# A minibinder on the helical surface of UPF0122 protein H9671_03455

The binder covers a mostly helical surface of its target, UPF0122 protein H9671_03455 from Bacillota, where aromatic and aliphatic side chains lie among charged ones. All structures and effects described here are predicted, and none comes from a binding measurement.

Target sequence: MSEGKDLQFSMLLDFYGAVLTEKQRDVMELYYNEDLSLGEIAEHENITRQGVRDSIKRGEAQLTEMEEKLQMLQSFQELGELLPKISALSAQIFDENDRHKYSKTIERAAEEIRLLADRYMEKYFN

Starting binder: MSLNRSPKQRRPAELRRTLGIIGIANYARELVRNGEDKALAIKLVEGAIKSAKEMENPKTREMLLKSLRPILKEVQA

Backbone model:
């Protein structure tokens, strides 16, 4: 049964899982990354459904508190939005140089910037 | 960590985990440098080290531990 899970917690768990106990982290992984129901997790971990619910709520609060302080997810998402803009601007510089007074130095720099932005997008945001 | 993630999902997750470990440790160091909760800072760095030891990639694991050990000494001092 779907419980309307907030999928940002899967990413928050990646950033901040180190602040959780091993048991909290295991429960949160099953809930957000394996998409198990509370009942399935309770059976898997041999605890009550209420125990699972309490562990998830406590874990969510800790992850949210860390994000409020560190903003790593927000910064990561902003970088993911910035890199395509850098790539597009670099392409525009390449095209303007090609259509106007040509400079090989400008061509090389623009192409290098575009390739760097595209490489990071593919490696980390794809 | 979920071992059922696809390679495309796993690569960004590993980066986020690495950045998180580093970010948590740096935050702990700032707590101590600002004269704040030293006990919390120690706990945070110890958690970061435990998480780094669990990293599957040995190069990433060693890089993280090399960075984290001096930070632990600083927050304990």
């Amino acid at each position: 049964m779907s419980e309307g899970k907030d999928l940002q917690f899967s990413m928050l768990l990646d950033f901040y899982g180190a602040v959780l106990t091993e048991k909290q982290r295991d429960v949160m992984e099953l809930y957000y990354n394996e998409d198990l129901s509370l009942g399935e997790i309770a059976e898997h971990e041999n605890i009550t459904r209420q125990g699972v619910r309490d562990s998830i709520k406590r874990g969510e609060a800790q992850l949210t508190e860390m994000e409020e302080k560190l903003q790593m997810l927000q910064s990561f998402q902003e970088l993911g939005e910035l890199l395509p803009k850098i790539s597009a601007l670099s392409a525009q510089i390449f095209d303007e140089n090609d259509r106007h007074k040509y400079s090989k130095t400008i061509e090389r720099a623009a192409e290098e910037i575009r390739l760097l932005a595209d490489r990071y997008m593919e490696k980390y945001f794809n | 960590m979920s071992l059922n993630r696809s390679p495309k999902q796993r690569r960004p997750a590993e980066l986020r985990r690495t950045l998180g470990i580093i970010g948590i440790a740096n935050y702990a160091r700032e707590l101590v440098r600002n004269g704040e909760d030293k006990a919390l800072a120690i706990k945070l760095v110890e958690g970061a080290i435990k998480s780094a030891k669990e990293m599957e990639n040995p190069k990433t694991r060693e890089m993280l531990l090399k960075s984290l050990r001096p930070i632990l000494k600083e927050v304990q001092a």

Mutations are always in the binder. Each variant is compared with the parent, the best design up to that point.

## Helix 1 and the target's aromatic residues

Q: Is L15F+A41G predicted to improve binding to the target?

A: Yes, and it becomes the parent. On helix 1, binder L15 rests against target Y124, while phenylalanine reaches target F76 as well. Binder P12 also settles against Y124. Position 41, on helix 2, has no lasting contact either way. A ring among aromatic neighbours is the likely benefit, though this variant cannot separate the mutations.

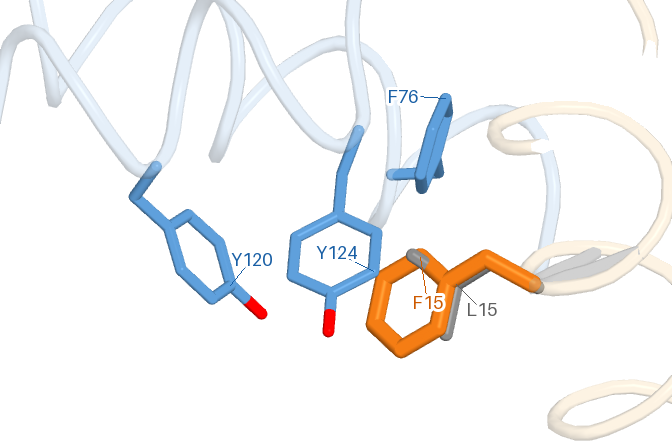
L15F beside target F76, Y120 and Y124, with the old side chain gray, the new one orange and target residues blue. Each close-up shows one of several predicted models, with close polar atoms joined by dashes; only those that persist from model to model count as bonds in the text.

Q: Is R16I+L19I expected to be favourable or unfavourable for binding?

A: Unfavourable. Binder R16 lies along target M11, F15 and F76 and forms a salt bridge with D14. Isoleucine keeps the packing but cannot pair charges, and binder R5 also loses its bonds to target D14 and N33. Binder I19 adds target M72 to leucine's contact with target F15. The lost polar bonds probably outweigh that addition.

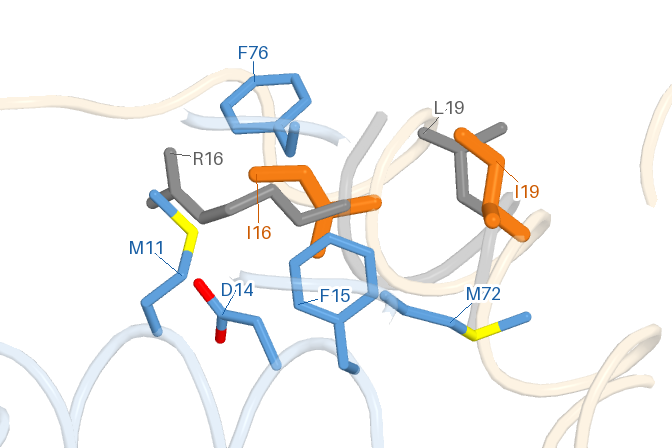
R16I+L19I with target M11, D14, F15, M72 and F76.

## Helix 3, the N-terminal loop and position 15

Q: Does K66S+I71T make the modelled binder stickier?

A: Yes, stickier, and both mutations carry forward. Neither helix 3 position touches the target consistently, before or after, so the contacts leave this gain unexplained.

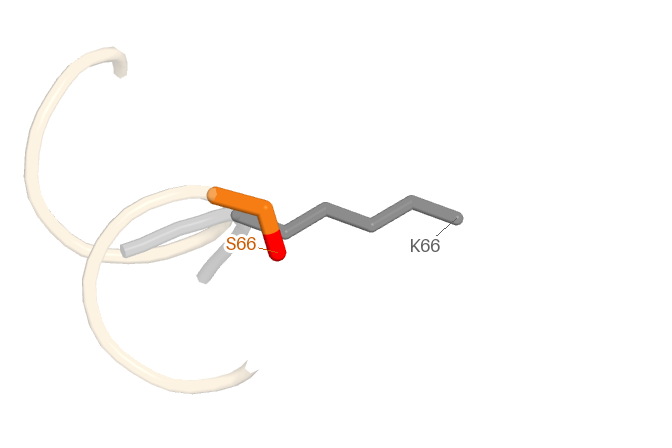
K66S, with no target residue near enough to draw.

Q: Does F15L+I21M improve predicted binding?

A: No, it makes binding worse. This time leucine at binder position 15 reaches both target F76 and Y124, as phenylalanine does. Position 21, also on helix 1, only grazes target F15 with either side chain. The ring may fill its site better, but the contacts show no loss and either mutation could be responsible.

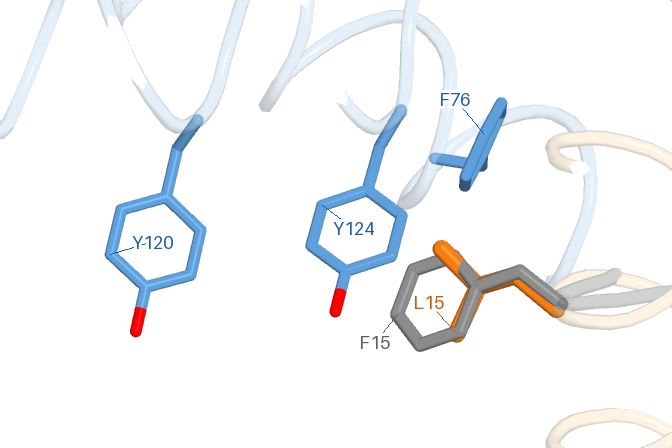
F15L with target F76, Y120 and Y124.

Q: Is S6T favourable or unfavourable in the prediction?

A: Neither; it looks neutral, and the parent stays. Serine and threonine are both small and polar, and neither engages the target steadily from this loop position.

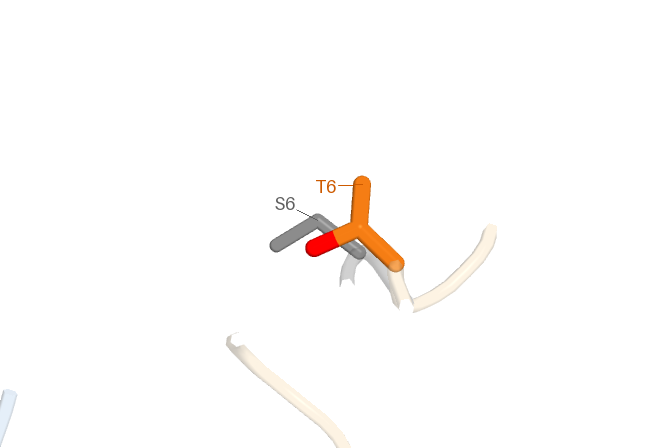
S6T, with no target residue within drawing range.

Q: Is F15M expected to make this binder stickier?

A: No, less sticky. Methionine keeps target Y124 but lets go of F76, and binder P12 loses its contact with Y124. As a lone mutation, this is the clearest sign that a flat, rigid ring suits the site better than a flexible chain.

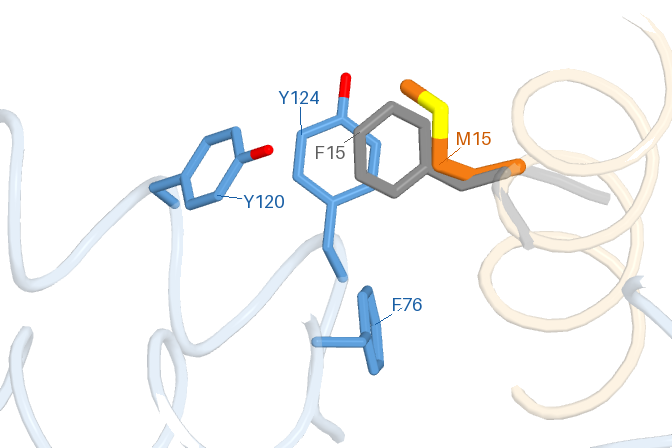
F15M with target F76, Y120 and Y124.

## Polar edges and the centre of the interface

Q: Does R5F+E54K improve binding in the model?

A: No, binding weakens. From the loop, binder R5 hydrogen-bonds to target S10 and N33 and pairs with D14, whereas phenylalanine merely leans on N33. On helix 2, reversing the charge at position 54 trades a salt bridge with target R25 for one with E22. Losing arginine's polar network is the likelier cost, although neither mutation is tested alone.

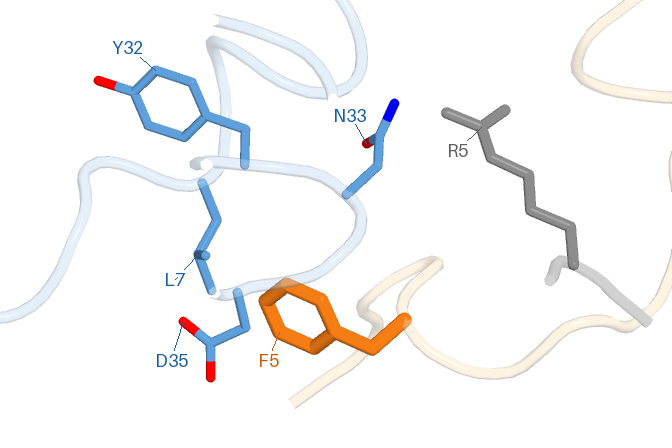
R5F with target L7, Y32, N33 and D35, the old binder laid onto the new pose.

Q: Is R11Y+I24M predicted to be favourable or unfavourable?

A: Strongly unfavourable. Both positions are on helix 1. Binder R11 rests on target K123, while tyrosine only brushes Y124. Binder I24 fits against target Y16 and V19; methionine keeps Y16 but swaps V19 for A18 and M66. Binder S51 loses target A18, and binder R5 its bond to S10. The longer methionine may disturb a close fit, but R11Y could contribute too.

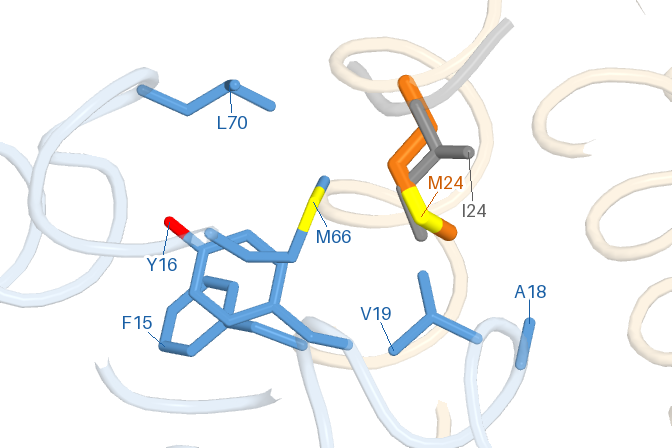
I24M with target F15, Y16, A18, V19, M66 and L70.

Q: Does P12Q make the binder stickier, as computed?

A: Yes, and this variant is the new parent. Glutamine keeps proline's packing against target Y124 and adds a hydrogen bond to the backbone of K123, which proline's side chain cannot make. Binder L3 and N4 also gain hydrogen bonds to target E34, and binder K8 to the backbone of E122. The new polar group plausibly helps seat this end of helix 1 and the preceding loop.

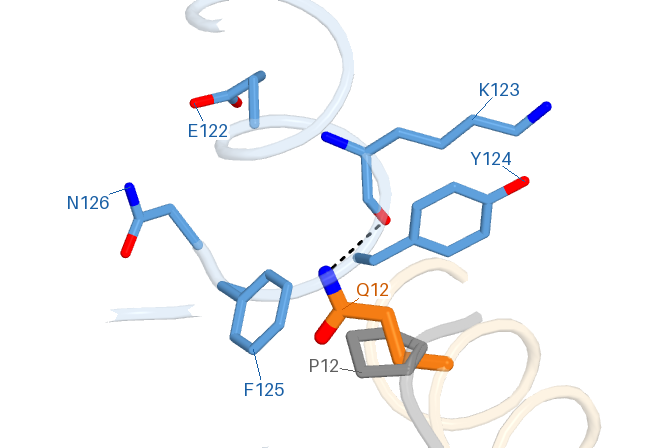
P12Q with target E122, K123, Y124, F125 and N126.

Q: Is L3F predicted to improve binding?

A: No, it's roughly neutral and is not kept. Binder L3 bonds to target E34 through its backbone, while F3 has no persistent contact. That bond appears dispensable.

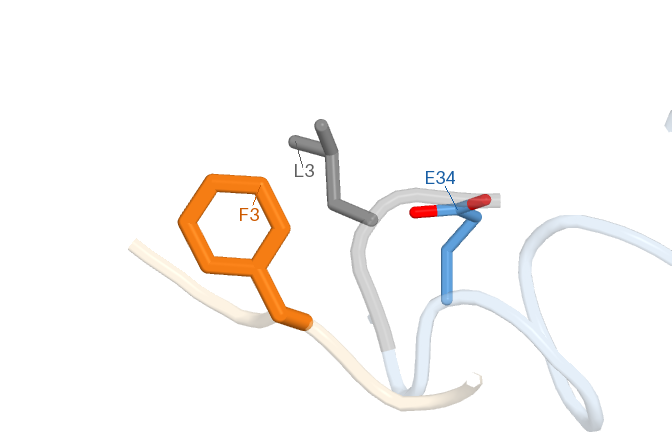
L3F with target E34.

## Helix 2 and the hydrophobic face of helix 1

Q: Is E54D favourable or unfavourable for modelled binding?

A: Neither, so the parent stands. Binder E54 forms a salt bridge with target R25, which the shorter aspartate hardly reaches. This charge pair seems to contribute little.

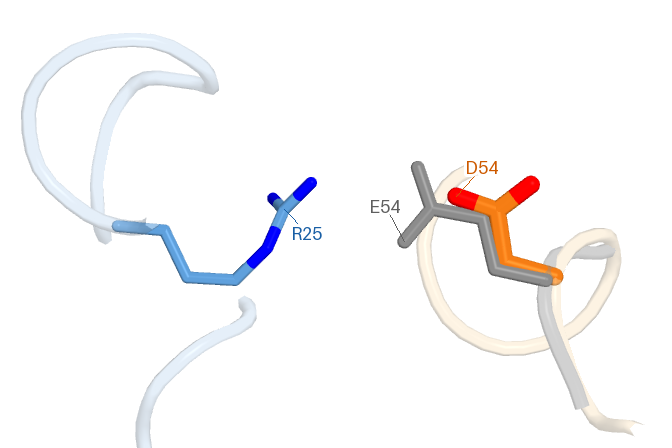
E54D with target R25.

Q: Is G23A+G47E expected to make the binder stickier?

A: No, about equally sticky, and neither mutation is retained. On helix 1, binder G23 skims target L70 and M72, and alanine's methyl group makes firmer contact with M72. On helix 2, position 47 goes from grazing target A18 to grazing both A18 and V19. Binder Y27 loses target M66 and binder L44 loses V19, so small gains and losses may cancel.

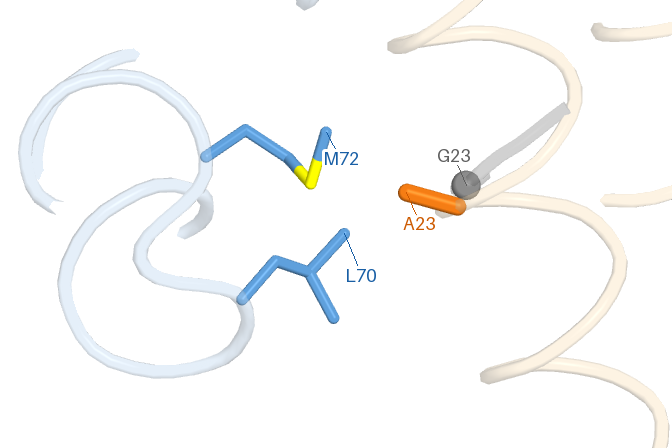
G23A with target L70 and M72.

Q: Does L19P+Y27M improve predicted binding?

A: No, it makes binding much worse. Binder L19 touches target F15 and F76, but proline holds only F15. Binder Y27 spreads across target M66, K69 and L70, of which methionine keeps only M66. Both mutations shrink the packing, and proline may also distort helix 1 because it lacks a backbone NH. Their separate shares are unknown.

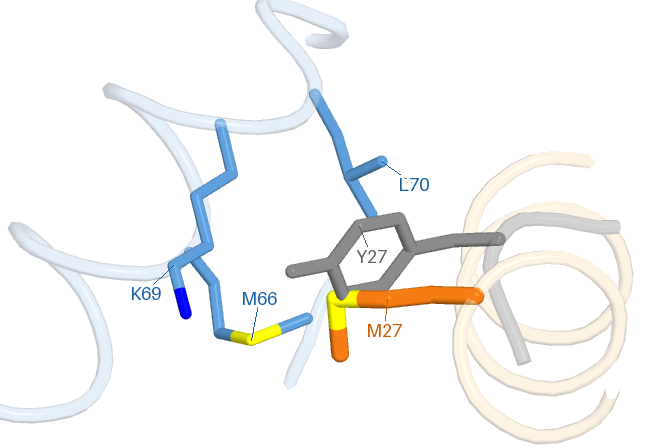
Y27M with target M66, K69 and L70.

Q: Is R16Q+L44N computed to be favourable or unfavourable?

A: Very unfavourable. Glutamine at binder position 16 keeps target F15 and F76 but loses M11 and the D14 salt bridge. On helix 2, polar asparagine scarcely meets target V19, where leucine packs. Binder N4 and Q12 lose their hydrogen bonds to the target backbone and binder L19 loses F76, though binder R11 gains a bond to the backbone of target K123. Weakening charged and hydrophobic contacts together may explain the size of the drop.

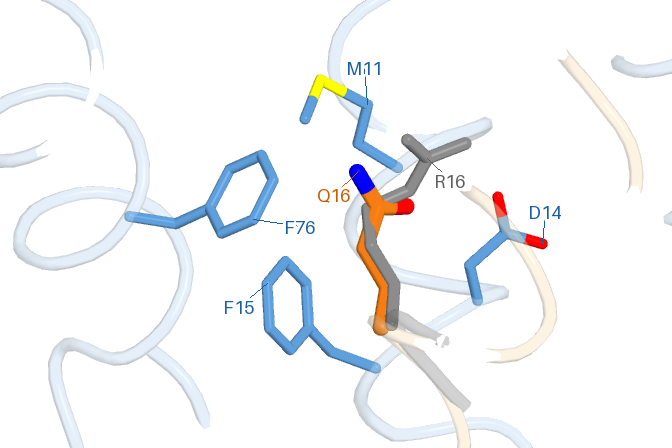
R16Q with target M11, D14, F15 and F76.

Q: Does F15W+R16K make the modelled binder stickier?

A: No, less sticky. Tryptophan still contacts target F76 and Y124. Lysine keeps arginine's packing partners but, despite its positive charge, forms no salt bridge with target D14. Binder L19 and L44 also lose target F76 and V19, respectively. The bulkier ring, the missing arginine group or both could be responsible.

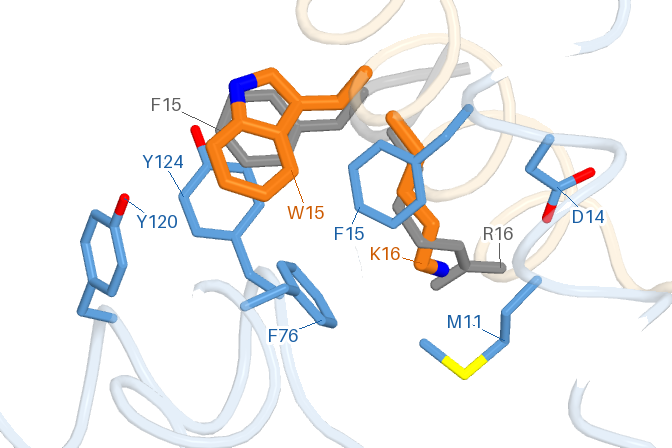
F15W+R16K with target M11, D14, F15, F76, Y120 and Y124.

Q: Is G47S predicted to improve binding?

A: No, it's roughly neutral, and glycine stays. Either residue only skims target A18. Binder L44 loses target V19 and binder K50 its salt bridge with target E22, apparently at little cost.

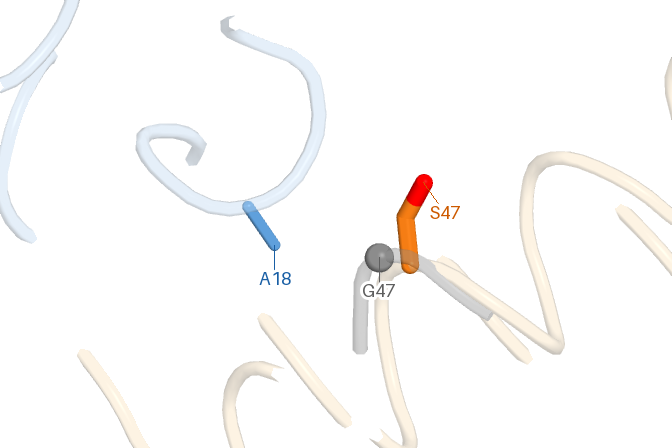
G47S with target A18.

## The whole interface

The best design carries P12Q+L15F+A41G+K66S+I71T. It is predicted to bind far better than the starting binder, and its interface is modelled with confidence.

Final binder: MSLNRSPKQRRQAEFRRTLGIIGIANYARELVRNGEDKALGIKLVEGAIKSAKEMENPKTREMLLSSLRPTLKEVQA

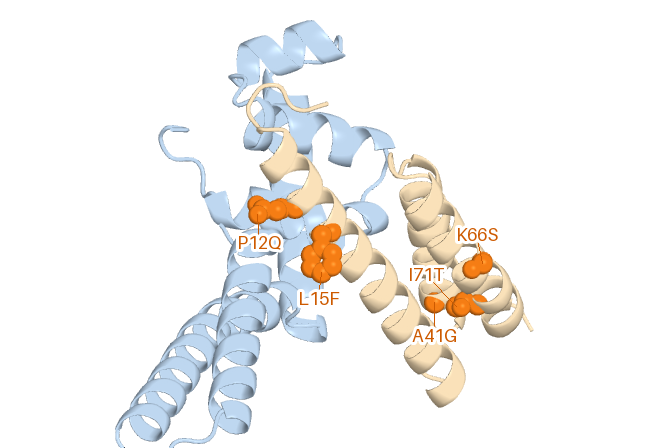
The final complex, target pale blue and binder pale orange, with side chains that differ from the start as orange spheres.

The predictions favour a binder whose helix 1 carries most of the interface. They prefer phenylalanine at position 15 against target F76 and Y124, and glutamine at 12 to bond with the backbone of target K123. Arginines at binder positions 5 and 16 pair with target D14, and every variant replacing either fares worse, though always alongside another mutation.

With the same caveat, they favour keeping binder L19 on target F15 and F76, binder I24 on target Y16 and V19, and binder Y27 across target M66, K69 and L70. Evidence for binder L44 is weaker, since its contact also disappears in neutral variants. Binder positions 3, 6, 23 and 47 tolerate the substitutions tried, as does 54 when it stays acidic.

The predicted changes to avoid are methionine at 15 and, less certainly, proline in the middle of helix 1 or anything that gives up the salt bridges to target D14.